# Exploring a nanobody interface on a glyoxalase-family protein

The target is a glyoxalase/fosfomycin resistance/dioxygenase domain-containing protein from Microbacteriaceae, possibly just one domain of it. The site spans several strands, a helix and a loop. The binder is a 124-residue nanobody whose three variable loops are CDR1, CDR2 and CDR3.

Target sequence: MPVRHLSRVNAGARGRAGALTQGLAYADAASYPRPMAGPIPYLSFDGTARDALEHYREVFGGDVVLHTYAEFGRDDGPEGHIAHGALQGPVDVFASDAAPGEATLELRGILFSLLGASDPATLERWFAALAETGEVIDALALKPWGDHDGQVRDRFGVTRLIGYQGSRTLDDDRSAHSVTRH

Starting nanobody: QVQLVESGGGLVQAGDSLRVSCAGSGFTGIPLTMGWFRQAPGKEREFVASILFNGLAKYADSVRGRFTISRDNAESMMYLQMNSLKPEDTAVYYCAAATLIPPDLSDPDEYDYWGQGTQVTVSS

Computed backbone of the complex, before any changes:
């Protein structure tokens, strides 16, 4: 059940001689719960999966892998639509294009967390890049409890929570954040 | 430790069918990509078929329409149903797996784990 998260810097070189620790590159593997990678979102688009994955590569870095309907002999949609696609790198995303009549993504009440996913400067750049063509829901800024966080909805309708810890303030010791911020 | 073990190879006549199986163990999840490769004496290992975790399958042109790849993720099994076998299909058949989905499903260098192979011999 547990899965593994990792920041990867290699451009698809999966260490063919011993690709076991791929469990993806992480800061450390302190215990069983920590080495678990979180779930990788699998997003369903109506013909824009390629565009979405390319956008995410521009924002997050990494490598895009695309396999088309034609490659798998599918004839239930356009040949160039994506039957399976992936961004593999600091932020992993799977995507495909739905066949006509199949459901595509509609996200309500879901945030994809990138809290602490990289250094603060990188997190600020990611937020700004997503916001450039998207919508800022909550600015990435210092909050009363001492952390920085914000929410941005990108142009494909995917909302991410981005943030990092700051210095603790003396006026409020609420290091255990409320689960939700409205 | 990941292990892949093939079974079901044998000697058959041209035109016959044969089903080979691959049992996987030791994965910390399911491998996103599995595949069959084959190697005839004196030749390089060649792609036969691959299948993704969700059942999407790709075939080499030489086997398309005759071979069917399938997998059972719950039992960690993969199968290759080989129909209308030809002497040219004679080879050692290898099960392979990759943790991720590689950019080229037909490239053996993209696969992380390999079985020891099972011999399939098709006599004319």
């Amino acid at each position: 059940m547990p899965v593994r998260h990792l920041s990867r810097v290699n451009a698809g070189a999966r260490g063919r001689a011993g690709a076991l620790t791929q469990g993806l590159a992480y800061a450390d593997a302190a215990s069983y719960p920590r080495p678990m990678a979180g779930p990788i979102p699998y997003l369903s688009f109506d013909g824009t999966a390629r565009d979405a994955l390319e956008h995410y590569r521009e924002v997050f870095g990494g490598d895009v892998v695309l396999h088309t309907y034609a490659e798998f002999g599918r004839d239930d949609g356009p040949e160039g639509h994506i039957a399976h696609g992936a961004l593999q790198g600091p932020v992993d995303v799977f995507a495909s294009d739905a066949a006509p009549g199949e459901a595509t993504l509609e996200l309500r009440g879901i945030l994809f967390s990138l809290l602490g996913a990289s250094d603060p400067a990188t997190l600020e750049r990611w937020f700004a890049a997503l916001a450039e063509t998207g919508e800022v829901i909550d600015a990435l800024a210092l909050k009363p409890w001492g952390d920085h966080d914000g929410q941005v909805r990108d142009r494909f309708g995917v909302t991410r929570l981005i943030g990092y810890q700051g210095s603790r303030t003396l006026d409020d010791d609420r290091s255990a954040h409320s689960v939700t911020r409205h | 430790q990941v292990q892949l073990v093939e079974s079901g190879g044998g000697l058959v006549q041209a035109g016959d069918s044969l089903r080979v199986s691959c049992a996987g163990s030791g994965f910390t999840g399911i491998p996103l990509t599995m595949g069959w490769f084959r190697q005839a004496p004196g030749k390089e290992r060649e792609f036969v078929a691959s299948i993704l975790f969700n059942g999407l399958a790709k075939y080499a042109d030489s086997v398309r329409g005759r071979f069917t790849i399938s997998r059972d993720n719950a039992e960690s099994m993969m199968y290759l149903q080989m129909n209308s076998l030809k002497p040219e299909d004679t080879a050692v058949y290898y099960c392979a797996a990759a943790t991720l989905i590689p950019p080229d499903l037909s490239d053996p260098d993209e696969y992380d784990y390999w079985g020891q192979g099972t011999q399939v011999t098709v006599s004319s």

Numbering runs sequentially along each chain and follows no antibody scheme. Every structure and binding outcome here is a computed prediction, not a measurement. All substitutions are in the nanobody, and each mutant is built from and compared with the running best, initially the starting design.

## T28->I, K58->S and L105->T

In CDR2, K58 packs against the target's E71 and F72 and forms a salt bridge with E71. In CDR3, L105 rests on target H67 and F72, while T28 in CDR1 has no steady partner. What do these substitutions do together?

Predicted binding is reduced, and the mutant has no reliable placement on the target. Serine cannot form the salt bridge and threonine offers less nonpolar surface than leucine, so either could be responsible.

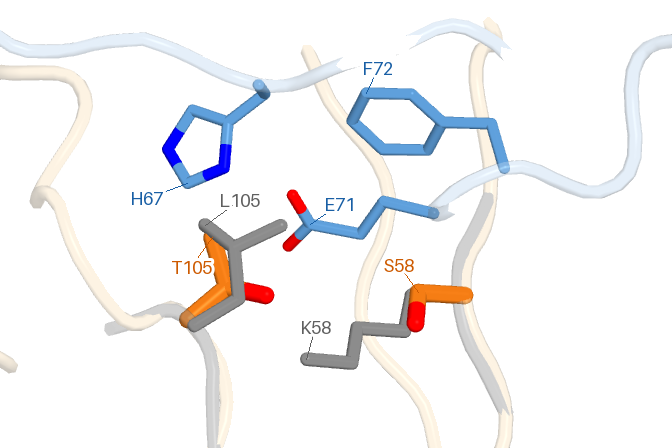
K58->S and L105->T on the earlier pose near H67, E71 and F72, with old side chains gray, new ones orange and target residues blue. Throughout, dashed lines are the polar contacts of just the one model drawn; the text goes by what most predictions agree on, which may be fewer bonds.

## I101->T

I101 in CDR3 lies against the target's H84. How does a smaller side chain with a hydroxyl fare here?

Predicted affinity rises, and this mutant becomes the running best. In a shifted pose, T101 packs against target V65 and H84, hydrogen-bonds to H84 and makes a backbone hydrogen bond to Q88. The nanobody's F53 also reaches H84, while its L56 leaves R74. Threonine probably suits this partly polar spot because it keeps isoleucine's branched shape while adding a hydrogen-bonding group.

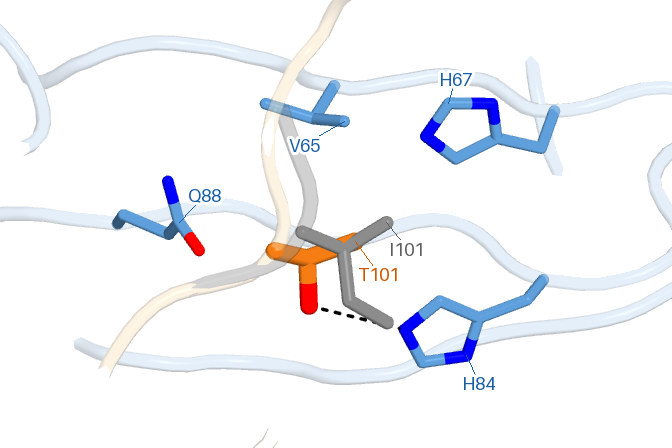
I101->T with target V65, H67, H84 and Q88.

## L56->Y and L100->M

L56 in CDR2 touches target F72 and A83, and L100 in CDR3 touches Q88. What happens when both leucines are replaced?

Predicted binding is essentially unchanged, so the running best stays. Y56 keeps both partners and adds packing and a hydrogen bond with target R74, but M100 only grazes Q88. The effects may cancel, or neither may matter much.

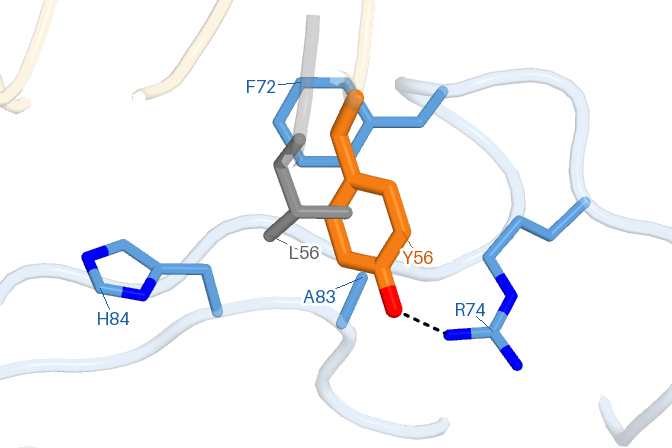
L56->Y with target F72, R74 and A83.

## L52->R, N54->L and D112->S

In CDR2, L52 sits against target F72 and H84, and N54 brushes Y42. D112 in CDR3 makes no lasting contact. How does this redistribution of charge and polarity play out?

Predicted affinity falls sharply, and no convincing pose emerges. A charged arginine in leucine's snug position between rings is a plausible cause, though the other substitutions cannot be excluded.

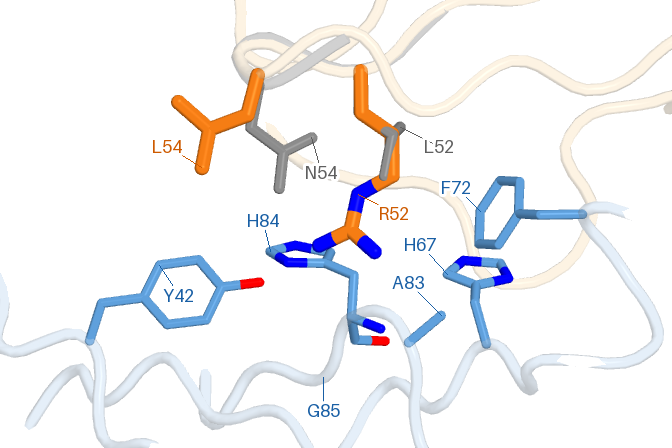
L52->R and N54->L on the earlier pose near target Y42, F72 and H84.

## L52->F and L100->Y

L52 contacts target F72 and H84, and L100 contacts Q88. What difference do aromatic rings make?

They leave predicted binding about where it was, and neither is kept. F52 adds target H67 to its partners, and Y100 still leans on Q88. There seems to be room for both rings, with no net benefit.

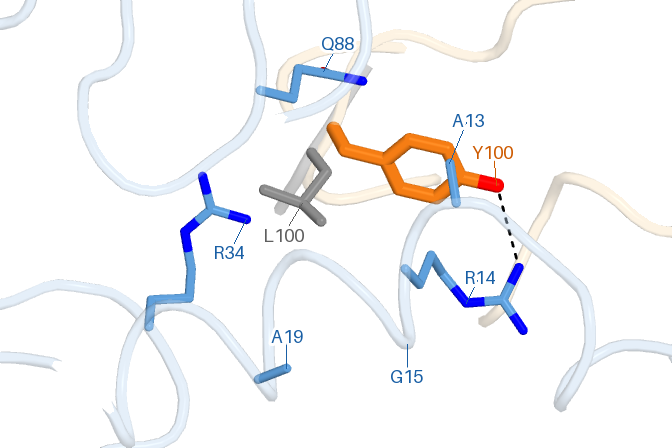
L100->Y with target R14, R34 and Q88.

## L100->Y and P103->T

L100 packs against target Q88, while P103 in CDR3 lightly touches R8, V65 and H67. Does tyrosine behave differently when this proline changes too?

Predicted affinity holds about level, leaving the running best in place. Y100 only skims Q88, and T103 only skims V65 and H67. The loop apparently tolerates losing this proline, but threonine finds no firm partner.

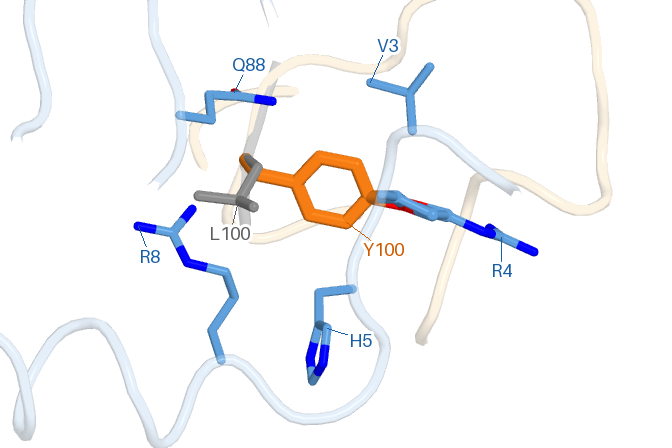
L100->Y near target R8 and Q88, with the old binder laid onto the new pose.

## L56->P and P103->I

L56 rests on target F72 and A83, and P103 sits loosely by R8, V65 and H67. What follows when one loop gains a proline and another loses one?

The pair is expected to reduce affinity, and the mutant's position on the target is uncertain. Proline may distort CDR2 by restricting its backbone, or isoleucine may fit poorly in CDR3.

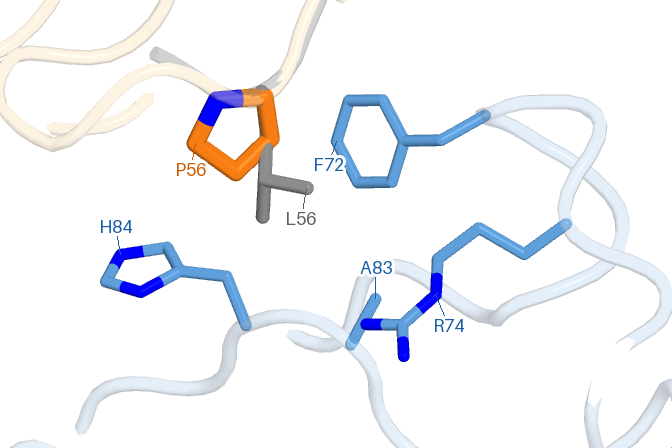
L56->P on the earlier pose near target F72, R74 and A83.

## D109->W

D109 in CDR3 has no consistent contact with the target. What does a large aromatic side chain do here?

Predicted binding stays much the same, and the substitution is dropped. W109 does pack against target R16, but a new contact outside the main site seems to add little.

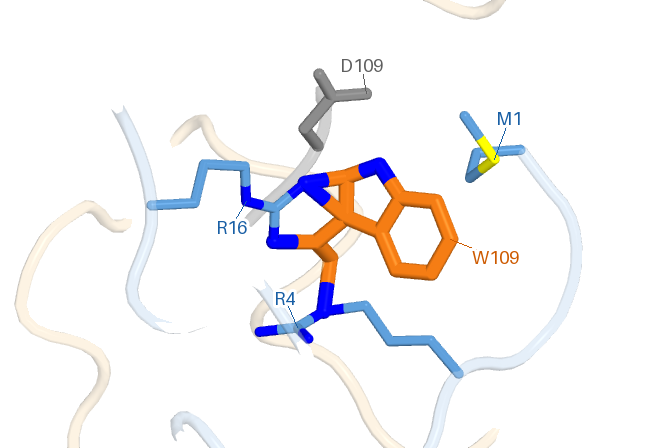
D109->W with target M1, R4 and R16.

## L32->E and P103->Q

L32 in CDR1 packs against target F94, and P103 grazes R8, V65 and H67. How does the interface respond to polar side chains at both positions?

Predicted binding is greatly improved, making this the running best. E32 still contacts F94, while Q103 packs against V65 and hydrogen-bonds to the backbone of target V64. As the pose shifts, the nanobody's T101 loses its hold on H84. Glutamine's reach to the strand backbone is an attractive explanation, but E32 may share the credit.

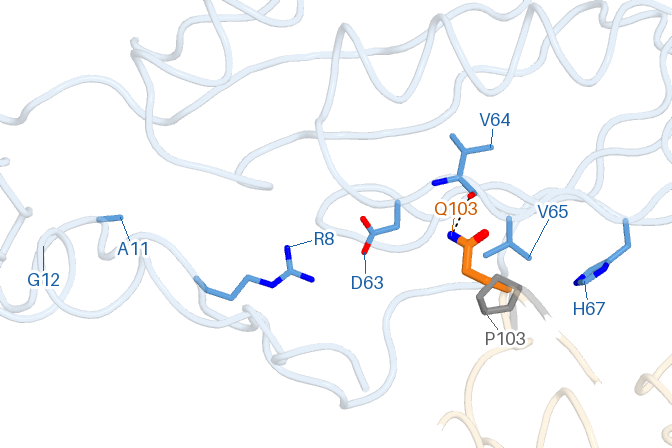
P103->Q with target V64, V65 and H67.

## F53->Y, L56->W and L105->R

F53 in CDR2 nestles against target Y42, H84 and F94. L56 touches F72 and A83, and L105 touches H67 and F72. What is the effect of enlarging all three?

Predicted affinity drops steeply, with no dependable pose. The added hydroxyl, bulky ring or positive charge could each disturb packing against the target's aromatic residues.

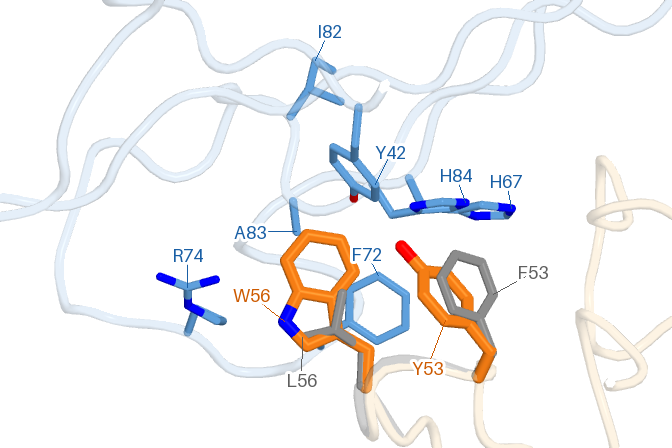
F53->Y and L56->W on the earlier pose near target Y42, F72 and H84.

## T101->H

In the running best, T101 makes a backbone hydrogen bond to target Q88. How does histidine, another polar residue, compare?

This substitution alone is expected to reduce affinity greatly. Yet H101 packs against target V65, A86, Q88 and F94 and hydrogen-bonds to Q88. The pose shifts and the nanobody's E32 loses F94, suggesting that the ring wins its contacts at the expense of the overall fit.

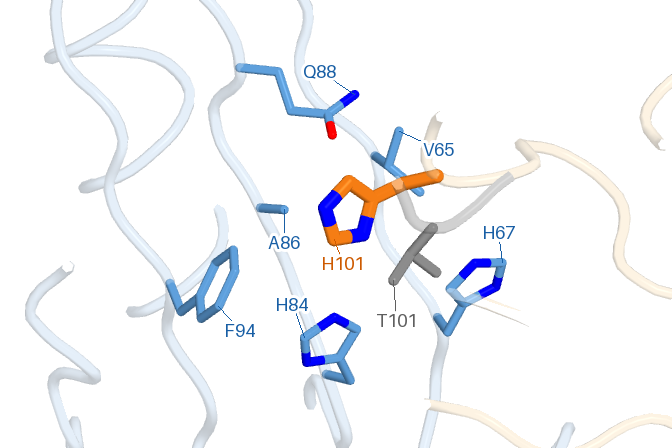
T101->H with target V65, A86, Q88 and F94.

## L52->V, N54->D and L100->I

L52 packs against target F72 and H84, N54 is in faint contact with Y42 and H84, and L100 meets Q88. What comes of three chemically modest substitutions?

Predicted binding is much reduced. V52 keeps its partners, D54 hydrogen-bonds to Y42, and I100 scarcely reaches Q88. The nanobody's E32 and T101 gain hydrogen bonds to H84 and Q88, respectively. These contacts do not explain so large a decline.

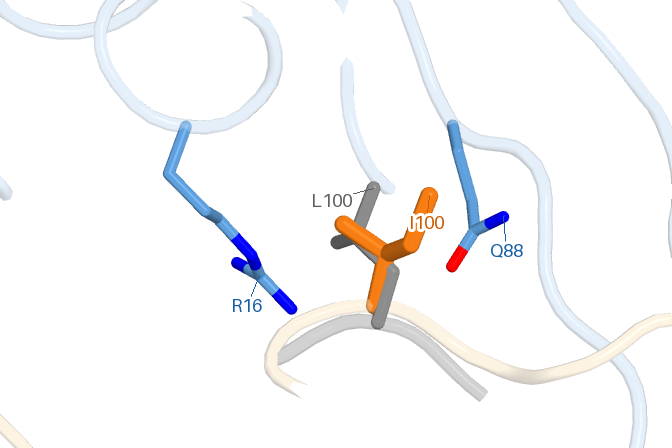
L100->I near target R16 and Q88, with the old binder laid onto the new pose.

## E32->D, A57->T and L105->W

E32 contacts target F94, A57 in CDR2 brushes F72, and L105 lies on H67 and F72. How does a shorter acid combine with two larger residues?

Predicted affinity falls. W105 keeps both partners and hydrogen-bonds to H67, but D32 hardly reaches F94 and T57 still only brushes F72. Elsewhere in the nanobody, T101 gains a hydrogen bond to Q88, while L52 loses F72 and L56 loses A83. Tryptophan may push CDR2 aside, although its effect is not isolated.

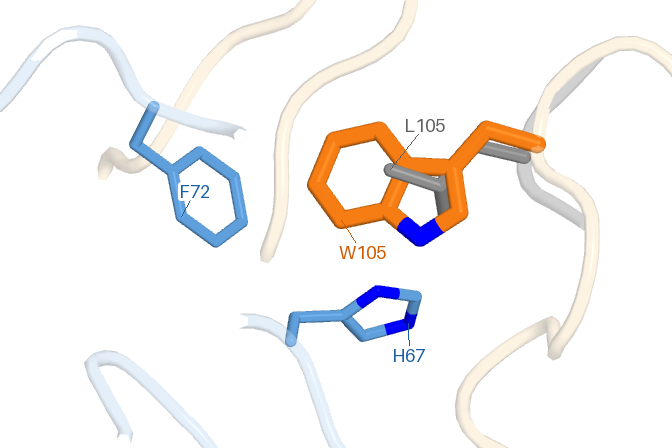
L105->W near target H67 and F72, with the old binder laid onto the new pose.

## F53->G and L105->F

F53 packs against target Y42, H84 and F94, and L105 against H67 and F72. What happens when one position gives up a ring and another acquires one?

The result is a large reduction in predicted binding. G53 makes no steady contact, and F105 merely keeps leucine's partners. The nanobody's K58 stops packing against E71, although E32 and T101 gain hydrogen bonds to H84. The gap left by F53 is the likeliest cause.

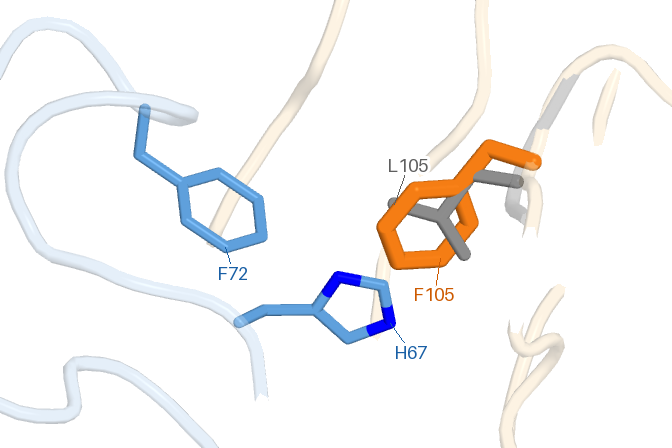
L105->F near target H67 and F72, with the old binder laid onto the new pose.

## G29->S, N54->Q and S106->E

Neither G29 in CDR1 nor S106 in CDR3 has a steady partner, and N54 just reaches target Y42 and H84. What does lengthening these residues do?

Together they are expected to enhance affinity, and all three enter the running best. Q54 hydrogen-bonds to both Y42 and H84, and the nanobody's T101 packs against H84 again. Glutamine's extra carbon probably brings its amide within range. S29 and E106 make no steady contacts but could contribute indirectly.

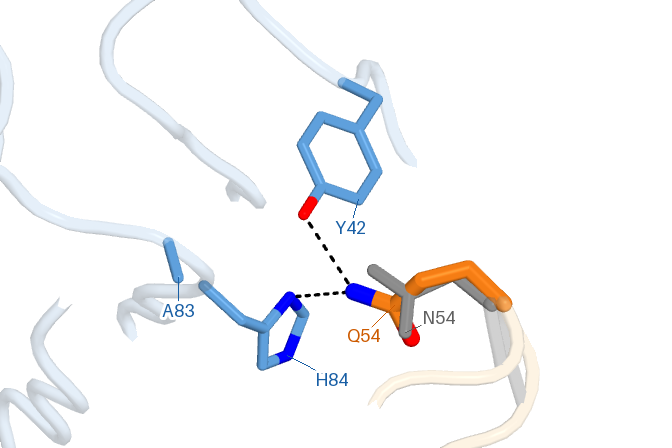
N54->Q near target Y42 and H84, with the old binder laid onto the new pose.

## L52->F, Q54->F and L105->P

L52 touches target F72 and H84, Q54 hydrogen-bonds to Y42 and H84, and L105 touches H67 and F72. How do rings at all three positions fare?

Predicted affinity falls a long way. F52 adds H67, F54 packs against its partners without hydrogen bonds, and P105 loses F72. The nanobody's F53 and T101 stop packing against H84, though E32 and T101 gain hydrogen bonds to H84 and Q88, respectively. Because F52 was tolerated earlier, suspicion falls mainly on F54 and P105.

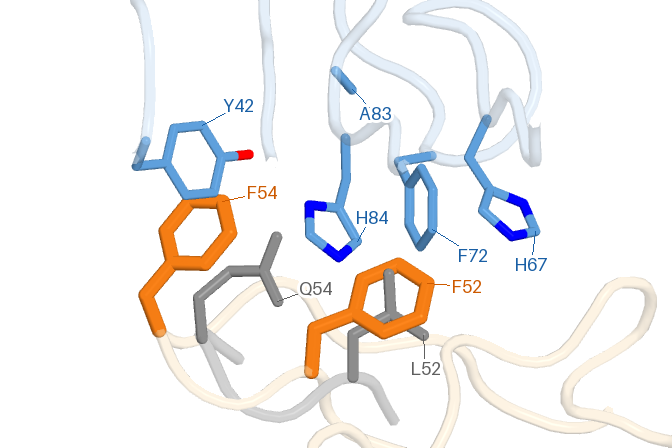
L52->F and Q54->F with target Y42, H67, F72 and H84.

## T101->S and Q103->I

T101 packs against target V65 and H84 and hydrogen-bonds to H84 and, through backbone, to Q88. Q103 packs against V65 and hydrogen-bonds to V64's backbone. What happens with serine and isoleucine in their places?

Predicted binding is strongly reduced. S101 keeps the hydrogen bonds and V65 but no longer packs against H84. I103 loses the V64 bond and only skims V65 and H67. Threonine's methyl group, glutamine's amide or both seem to matter.

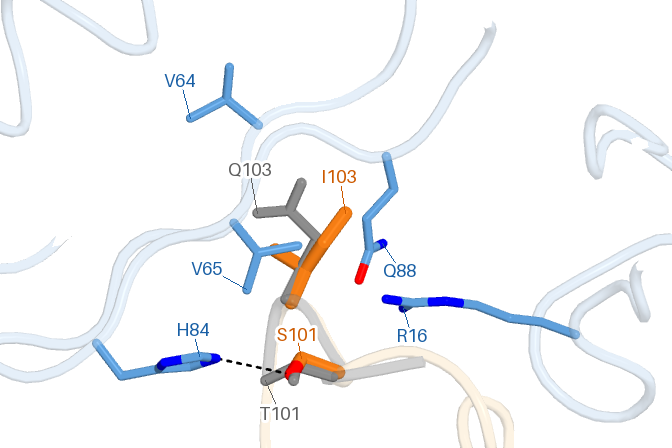
T101->S and Q103->I near target V64, V65 and H84, with the old binder laid onto the new pose.

## The overall best design

The best design carries G29->S, L32->E, N54->Q, I101->T, P103->Q and S106->E. Its predicted binding is greatly improved over the start, and its interface is modelled with confidence.

Final nanobody: QVQLVESGGGLVQAGDSLRVSCAGSGFTSIPETMGWFRQAPGKEREFVASILFQGLAKYADSVRGRFTISRDNAESMMYLQMNSLKPEDTAVYYCAAATLTPQDLEDPDEYDYWGQGTQVTVSS

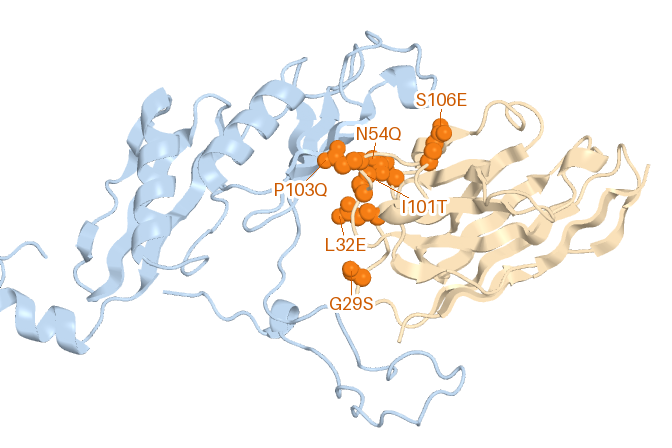
The final complex, with the target pale blue, the nanobody pale orange and side chains that differ from the start as orange spheres.

## What the target wants from a binder

The predictions favor nonpolar packing against the target's rings. The nanobody's L52, L56 and L105 surround target F72, while F53 meets Y42, H84 and F94. K58 supplies a positive charge for target E71, and E32 keeps contact with F94.

They also favor polar side chains of the right size. Threonine at nanobody position 101, beside target V65 and H84, has the most direct support, outperforming isoleucine and histidine in single substitutions. Glutamine appears to suit position 54, reaching Y42 and H84, and position 103, reaching V64's backbone, though both arrived with other substitutions. P102 adds a backbone hydrogen bond to target H67.

Positions 100 and 109 look more permissive. The predictions argue against histidine at 101 and, on evidence from combined substitutions only, against replacing F53 or L105, putting arginine at 52, or making 54 or 103 hydrophobic. Extra contacts alone are a poor guide, particularly when they displace existing ones.